An aspartate on a helix of the target, an HPt domain-containing protein from Desulfuromonadia, meets all three binding loops (CDRs) of the starting nanobody. All structures and binding effects described here are computed rather than measured.

Target sequence: MSDTMDCIEIVVEIDSELLPIVPSFLESRWSDCALIECLLEAGNHEEISRLGHRLKGAGGSYGFDAISDIGIALERAAIRRDREAIVLATETLQNYLERVKIVYV

Starting nanobody: QVQLVESGGGLVQAGGSLRLSCAASERRLLILIMGWFRQAPGKEREFVAAIRMQIGSTDYADSVKGRFTISRDNNKNTISLQMNSLKPEDTAVYYCAAARFNVETPPEEDYDHWGQGTQVTVSS

Backbone model:
């Protein structure tokens, strides 16, 4: 593990009306990271692709455009069955979730 | 650890063209935004152009719009900057930069990886 960016915060401004649901949304993204690892061990690229597609849509819907772009990368990697790219996208999602700080506006 | 390597700088006459390239090092990371900055002697470093790697949308400083074009190779964390109609005012060290977690063109301090720069000199 050589992630030198652990101390840097990623500030995301979210409509305060979404406060009741954003913590649960982010918690589900942590579960997605674990699920991707299991699916990859099982060789289930189809389900990884579907998960990437879901991240793409859900990220954009809640104002987490970085999660949406990670979802695009994951979906493409899964379609190509590119293990290295799947791992990189998953690590990026994990690192994002470790650093994101929500500012409700 | 990602290192960015620029190439393609040099000396060119006013009105000429240059193409800069930037590639990430052998280490692979998912990078969401890459871009170019430049610093002329005695001046602050300034934004030139950026590209959102997954979708290809671009942003340009007003001073280069219509003359410079940023492009990407998404699969290789590689970008290029085509610089046309060059002016002496474009003389600077050009830096490649990357942000892992941003999708809107971020302020300079949010870029987490930088190249060492390549000199562009435009003679009159």
């Amino acid at each position: 593990m050589s992630d030198t960016m652990d101390c840097i915060e990623i500030v995301v401004e979210i409509d305060s009306e979404l406060l009741p649901i954003v913590p649960s949304f982010l918690e589900s993204r942590w579960s997605d990271c674990a699920l991707i690892e299991c699916l990859l061990e099982a060789g289930n690229h189809e389900e990884i692709s579907r998960l990437g597609h879901r991240l793409k849509g859900a990220g954009g819907s809640y104002g987490f455009d970085a999660i949406s772009d990670i979802g695009i990368a994951l979906e493409r990697a899964a379609i190509r069955r590119d293990r290295e790219a799947i791992v990189l996208a998953t690590e990026t999602l994990q690192n994002y979730l470790e650093r994101v700080k929500i500012v409700y506006v | 650890q990602v290192q960015l390597v620029e190439s393609g700088g040099g000396l060119v006459q006013a009105g000429g063209s240059l193409r800069l390239s930037c590639a990430a090092s052998e280490r692979r990371l998912l990078i969401l935004i890459m871009g170019w900055f430049r610093q002329a002697p005695g001046k602050e470093r300034e934004f030139v152009a950026a590209i959102r790697m997954q979708i290809g949308s671009t942003d340009y400083a007003d001073s280069v719009k219509g003359r410079f074009t940023i492009s990407r190779d998404n699969n290789k964390n590689t970008i290029s900057l085509q610089m046309n109609s060059l002016k002496p005012e474009d003389t600077a060290v050009y830096y490649c930069a990357a942000a892992r977690f941003n999708v809107e063109t971020p302020p300079e301090e949010d870029y987490d990886h930088w190249g060492q720069g390549t000199q562009v000199t435009v003679s009159s």

That aspartate, Asp69, forms a salt bridge with binder Arg52 and lies against binder Leu32, Gln54 and Val103. Nearby, binder Leu30 and Phe101 cover the helical surface around target Thr92. Each variant is made from the best design so far, called the parent sequence, and compared with it.

## Variant 1: CDR1 and CDR3

The binder mutations are arginine 28 to asparagine, leucine 29 to tyrosine and arginine 100 to asparagine. Arg28 rests on target Leu88, which Leu29 only grazes, and Arg100 sits near the like charge of target Arg99.

Assessed for binding, the variant is predicted to bind far less strongly than the parent sequence. It has no reliable placement on the target, so its contacts cannot show which mutation matters.

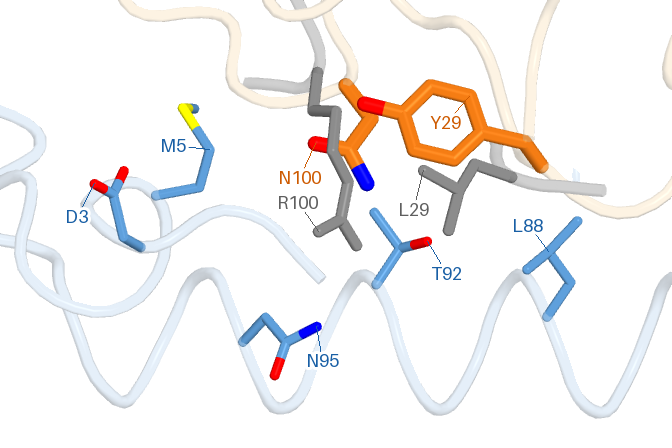
Leucine 29 to tyrosine and arginine 100 to asparagine, with old side chains gray, new ones orange and target residues, including Leu88, Thr92 and Asn95, blue. The close-ups each come from a single predicted structure, whose polar contacts are dashed; the text follows the consensus of the predictions, so the two can differ.

## Variant 2: CDR1 and CDR3

Next come leucine 30 to phenylalanine and aspartate 112 to asparagine. Leu30 nestles among target Ile70, Ala73, Ala89 and Thr92, while Asp112 brushes target Met5.

The predicted result is a large loss, with no dependable binding geometry. An aromatic ring may be too bulky for the space leucine fills.

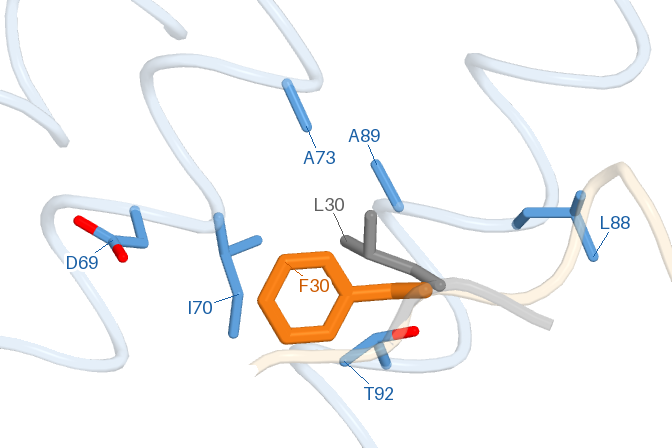
Leucine 30 to phenylalanine, overlaid on the parent pose, with target Ile70, Ala73, Ala89 and Thr92.

## Variant 3: CDR1 and CDR3

This variant changes leucine 32 to tyrosine and arginine 100 to lysine. Leu32 lies against target Ala66 and Asp69, and Arg100 neighbors target Arg99.

Modelled binding deteriorates sharply, and the new contacts are uncertain. Tyrosine may crowd the helix, while lysine keeps a positive charge at position 100.

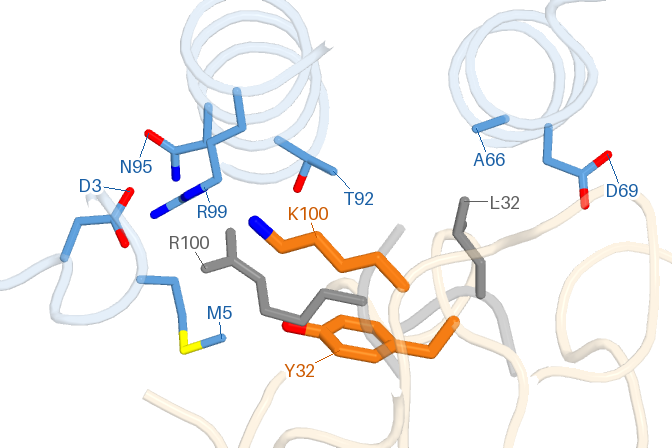
Leucine 32 to tyrosine and arginine 100 to lysine, overlaid on the parent pose, with target Ala66, Asp69 and Arg99.

## Variant 4: CDR2 and CDR3

Glutamine 54 to valine accompanies arginine 100 to lysine, near target Arg99. Gln54 touches target Asp69 and Ala73 and makes hydrogen bonds to target Arg76, including one involving the backbone.

With these mutations, the predicted hold loosens greatly and no clear pose emerges. Valine's side chain cannot hydrogen bond, which may contribute.

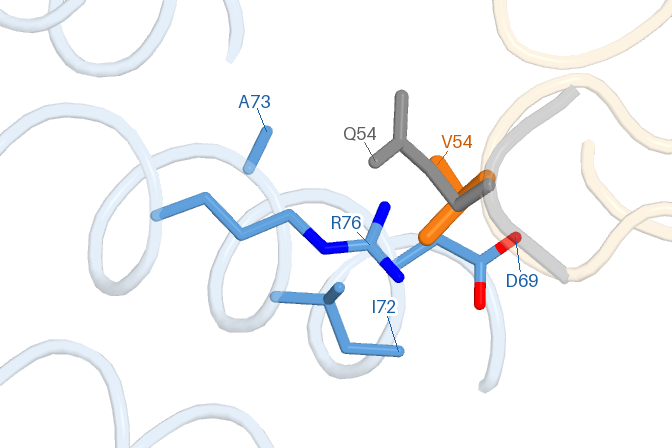
Glutamine 54 to valine, overlaid on the parent pose, with target Asp69, Ala73 and Arg76.

## Variant 5: CDR2 and CDR3

The same positions, facing target Arg76 and Arg99, now change from glutamine 54 to leucine and arginine 100 to glutamine.

The nanobody ends up binding far worse in the prediction, without a trustworthy pose. Leucine is closer to glutamine in size than valine is, which hints that the missing amide matters.

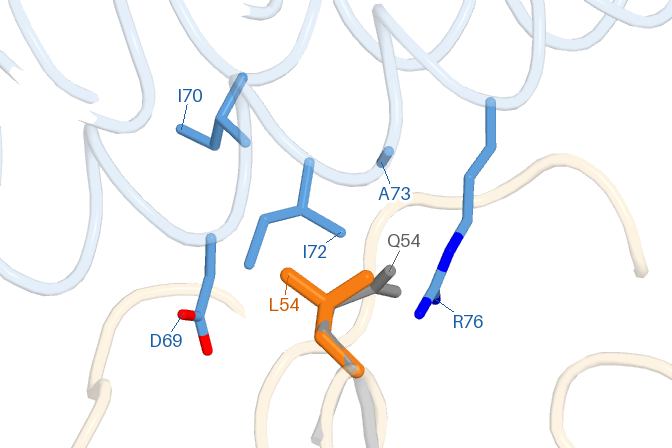
Glutamine 54 to leucine, overlaid on the parent pose, with target Asp69, Ile72 and Arg76.

## Variant 6: CDR2

Arginine 52 to methionine and glutamine 54 to aspartate replace the polar partners of target Asp69 and Arg76.

The variant is computed to bind much less strongly than the parent sequence. Its placement is unresolved, but the chemistry suggests reasons: methionine cannot form a salt bridge, and the new aspartate may repel target Asp69.

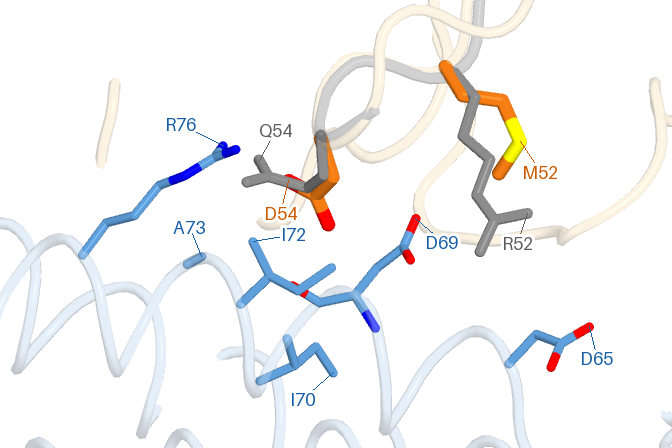
Arginine 52 to methionine and glutamine 54 to aspartate, overlaid on the parent pose, with target Asp69 and Arg76.

## Variant 7: CDR1 and CDR3

Arginine 28 to aspartate and arginine 100 to histidine alter the residues beside target Leu88 and Arg99, respectively.

The computed call is a large loss, and no contacts can be assigned. A short aspartate may fail to cover target Leu88 as arginine's long chain does, though histidine could also be responsible.

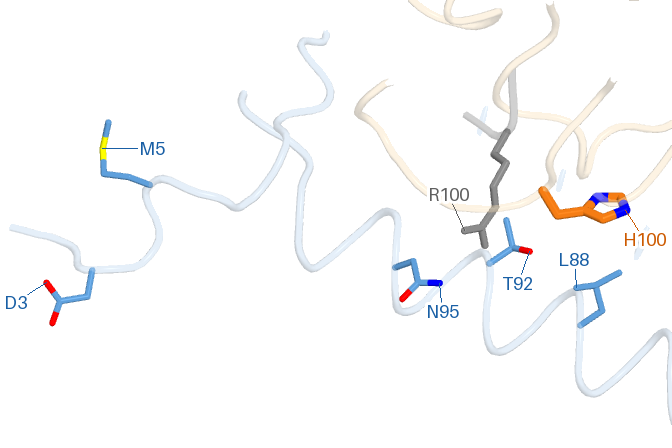
Arginine 100 to histidine, with target Met5, Thr92 and Asn95.

## Variant 8: CDR1 and CDR3

The mutations are leucine 30 to valine, leucine 32 to alanine and phenylalanine 101 to leucine. The leucines meet the helix bearing target Ala66 and Ala73, and Phe101 sits against target Ile10, Thr92, Asn95 and Tyr96.

Predicted binding deteriorates severely, leaving no credible pose. Each replacement is smaller, so together they probably give up too much nonpolar packing.

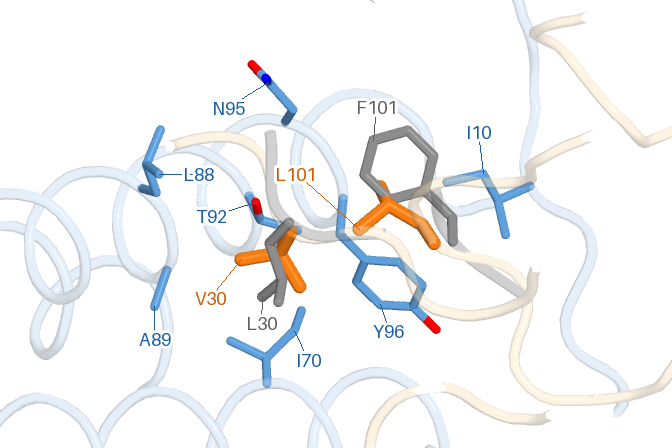
Phenylalanine 101 to leucine and leucine 30 to valine, overlaid on the parent pose, with target Ile10, Ile70, Thr92 and Tyr96.

## Variant 9: CDR1 and CDR3

This variant combines leucine 29 to isoleucine, leucine 32 to isoleucine and aspartate 112 to glutamate. Leu32 presses on target Ala66 and Asp69, while the others skim target Leu88 and Met5.

The modelled hold loosens greatly, with no firm geometry to explain why. Charge and polarity are preserved, so side-chain shape may be the cause.

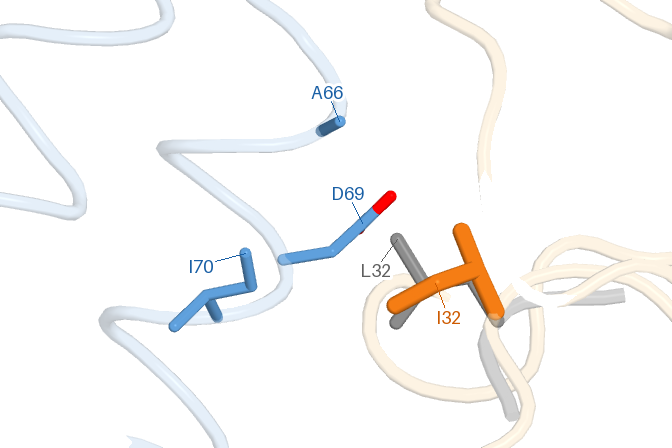
Leucine 32 to isoleucine, with target Ala66, Asp69 and Ile70.

## Variant 10: CDR1 and CDR2

Aromatic rings enter through arginine 28 to tyrosine, leucine 30 to phenylalanine and arginine 52 to tyrosine. On the target, the old residues meet Leu88, the patch around Ala73, and Asp69, respectively.

The nanobody ends up with far worse predicted binding and an uncertain placement. Crowding at position 30 and removal of the salt bridge are both plausible causes.

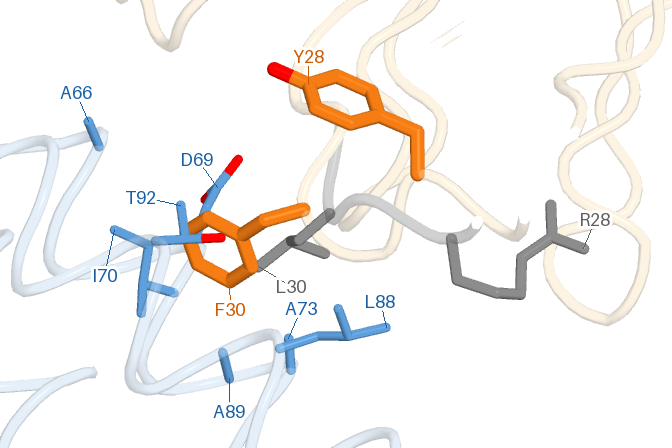
Arginine 28 to tyrosine and leucine 30 to phenylalanine, overlaid on the parent pose, with target Ile70, Ala73 and Leu88.

## Variant 11: CDR1 and CDR3

Leucine 30 to arginine comes with valine 103 to alanine. Leu30 occupies the patch around target Ile70 and Ala89, and Val103 touches target Asp65, Ala66 and Asp69.

This variant is expected to bind far less strongly than the parent sequence, and its contacts are undetermined. Arginine would bring charge into a largely nonpolar patch, and alanine may leave a gap.

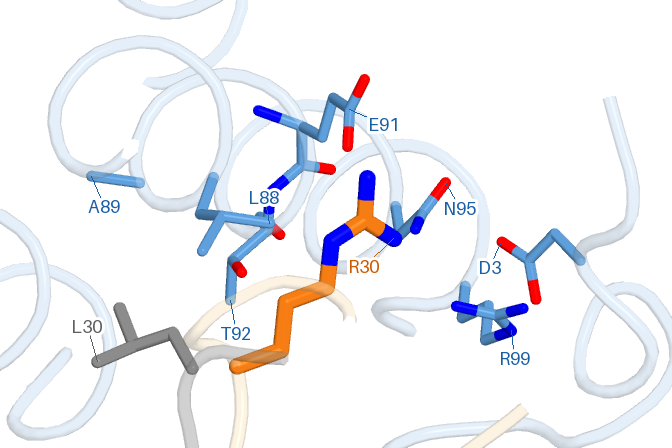
Leucine 30 to arginine, overlaid on the parent pose, with target Leu88, Glu91 and Thr92.

## Variant 12: All three loops

The mutations are leucine 30 to lysine, isoleucine 55 to glycine and arginine 100 to lysine. Leu30 fills its nonpolar patch, Ile55 grazes target Ile72, and Arg100 lies near target Arg99.

The prediction is a large loss, with no reliable pose. The cost of burying a charge at position 30 may again contribute.

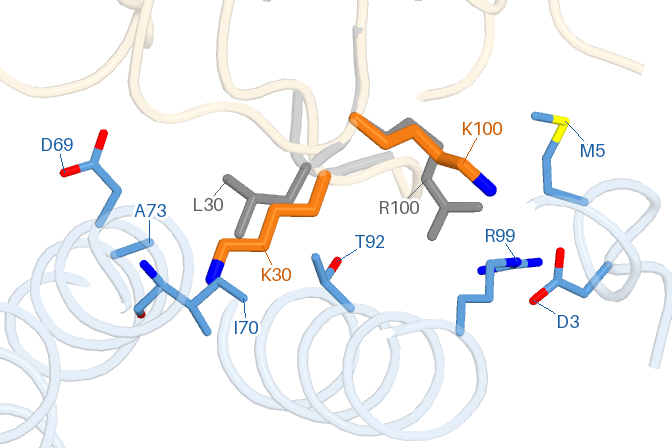
Leucine 30 to lysine and arginine 100 to lysine, overlaid on the parent pose, with target Ile70, Ala73 and Arg99.

## Variant 13: CDR2 and CDR3

Isoleucine 55 to glycine now joins threonine 105 to serine and proline 106 to arginine. Ile55 lightly touches target Ile72, and the others make no lasting target contact.

Computed binding deteriorates, plainly though less steeply than in the preceding variants. The pose is too uncertain to supply a reason, but adding glycine and removing proline could alter loop shape.

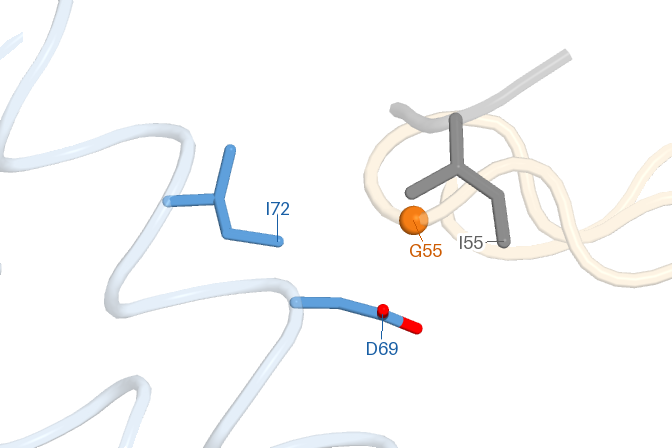
Isoleucine 55 to glycine, with target Asp69 and Ile72.

## Variant 14: CDR1 and CDR3

This variant carries arginine 28 to alanine, leucine 32 to glutamine and valine 103 to phenylalanine. Arg28 leans on target Leu88, while Leu32 and Val103 share target Ala66 and Asp69.

The predicted hold loosens greatly, and no convincing arrangement appears. Lost nonpolar contact in CDR1 or excess bulk at position 103 could account for it.

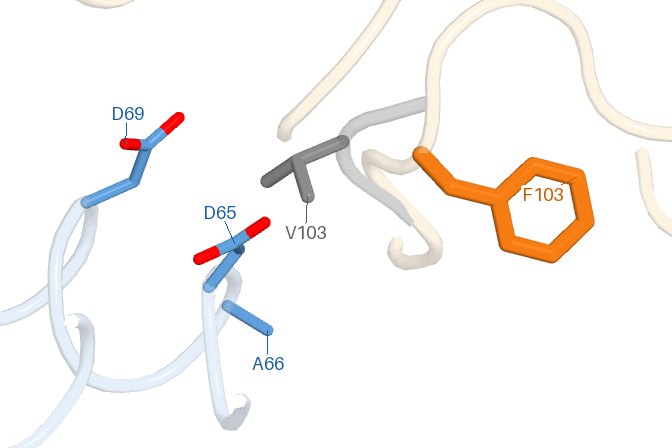
Valine 103 to phenylalanine, overlaid on the parent pose, with target Asp65, Ala66 and Asp69.

## Variant 15: CDR2 and CDR3

Isoleucine 55 to valine is paired with arginine 100 to glutamine. Ile55 skims target Ile72, and Arg100 sits close to target Arg99.

The nanobody ends up binding better in the prediction, and this variant becomes the parent sequence. Val55 lightly touches target Asp69 and Ile72, Gln100 grazes target Thr92 and Arg99, and binder Leu30 gains contact with target Leu88.

Relief of charge repulsion is a plausible reason, although neither mutation is tested alone. Gln100 also appears in variant 5, which suggests that the loss there comes from replacing Gln54. A useful mutation can be masked by its companions.

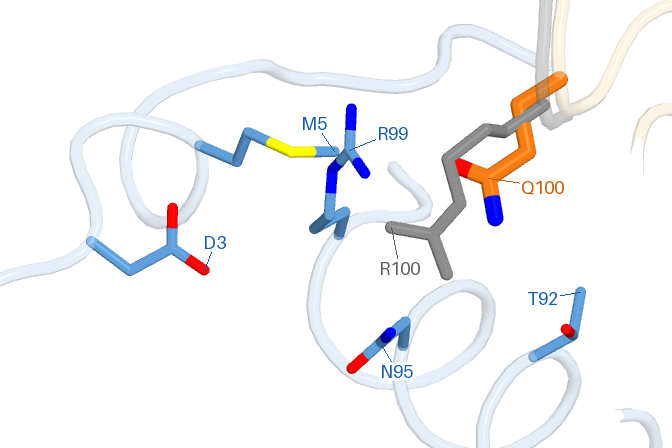
Arginine 100 to glutamine, with target Thr92, Asn95 and Arg99.

## Variant 16: CDR1

The mutations are leucine 29 to arginine, leucine 30 to arginine and leucine 32 to phenylalanine. Leu29 brushes target Leu88, now part of the patch under Leu30, and Leu32 meets target Ala66 and Asp69.

The variant is modelled as binding far less strongly than the new parent sequence, without a dependable pose. Charge at position 30 and a ring at 32 both echo earlier losses, so either may be at work.

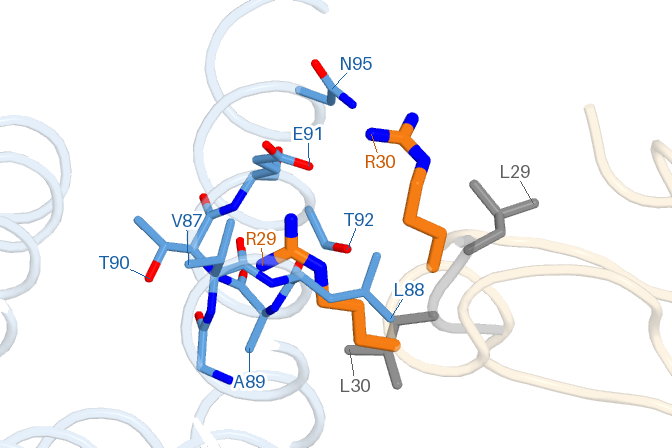
Leucine 29 to arginine and leucine 30 to arginine, overlaid on the parent pose, with target Leu88, Ala89 and Thr92.

## Variant 17: CDR1

The same residues, reaching from target Leu88 across to Ala66, change from leucine 29 to valine, leucine 30 to isoleucine and leucine 32 to glycine.

The computed call is a large loss, and the contacts are unresolved. Glycine offers no side chain for packing, and branching nearer the backbone may fit poorly at the other positions.

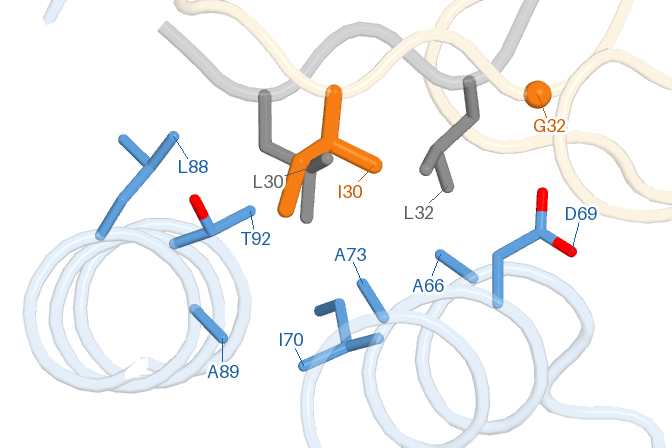
Leucine 30 to isoleucine and leucine 32 to glycine, with target Ala66, Ile70, Ala73 and Ala89.

## Variant 18: CDR3

This variant changes asparagine 102 to serine, proline 106 to arginine and aspartate 110 to glycine. None of the old residues touches the target consistently.

Predicted binding improves, and all three mutations enter the parent sequence. The new residues make no steady contact either, so direct interactions do not explain the gain. Elsewhere, binder Leu32 now reaches target Ile70, and binder Glu104 is no longer near the like charge of target Asp65. CDR3 may have settled differently. Arg106 also appears in the predicted loss of variant 13, so it cannot be assumed helpful by itself.

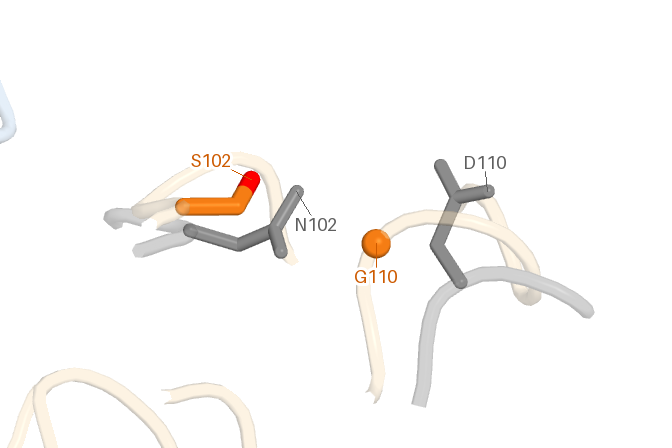
Asparagine 102 to serine and aspartate 110 to glycine, with no target residue near enough to draw.

## Variant 19: CDR1

The mutations are arginine 28 to lysine and leucine 32 to methionine. In the current parent sequence, Arg28 lies against target Glu84 and forms a salt bridge with it, while Leu32 rests on target Ala66, Asp69 and Ile70.

The predicted hold loosens, so the parent sequence stays. Lys28 keeps the salt bridge but loses the packing, Met32 only skims leucine's former partners, and binder Val103 loses its packing against target Asp69. Preserving charge and nonpolar character appears insufficient without a close fit.

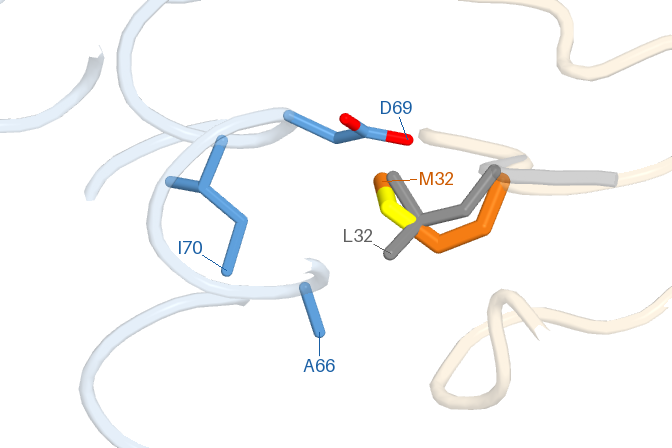
Leucine 32 to methionine, with target Ala66, Asp69 and Ile70.

## The resulting design

The best design is variant 18, which carries isoleucine 55 to valine, arginine 100 to glutamine, asparagine 102 to serine, proline 106 to arginine and aspartate 110 to glycine. It is predicted to bind far better than the starting nanobody, and its interface is modelled with moderate confidence.

Final sequence: QVQLVESGGGLVQAGGSLRLSCAASERRLLILIMGWFRQAPGKEREFVAAIRMQVGSTDYADSVKGRFTISRDNNKNTISLQMNSLKPEDTAVYYCAAAQFSVETRPEEGYDHWGQGTQVTVSS

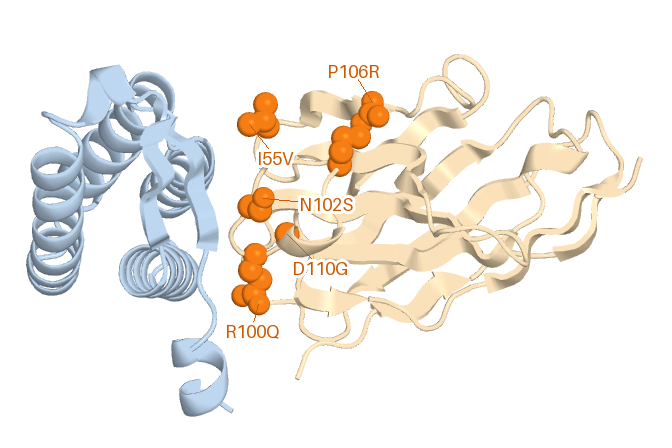
The final complex, with the target pale blue, the binder pale orange and side chains that differ from the start as orange spheres.

## What this target wants

The predictions favor closely fitted nonpolar side chains against the target's helices. Binder Leu30 covers target Ala73, Leu88, Ala89 and Thr92. Binder Leu32 and Val103 meet the surface around target Ala66, and binder Phe101 sets its ring against target Ile10 and Tyr96. Polar partners complete the interface: binder Arg52 and Arg28 form salt bridges with target Asp69 and Glu84, and binder Gln54 keeps a backbone hydrogen bond to target Arg76.

Every variant that alters one of these binder residues is predicted to bind worse, although the mutations always come in combination, so individual blame is uncertain. The results argue against charge at position 30, rings at 30 or 32, nonpolar or acidic replacements at 54, and shrinking or reshaping the packed side chains. They favor keeping this core and adjusting its surroundings, with a neutral residue such as glutamine facing target Arg99 and a CDR3 that holds negative charge away from target Asp65.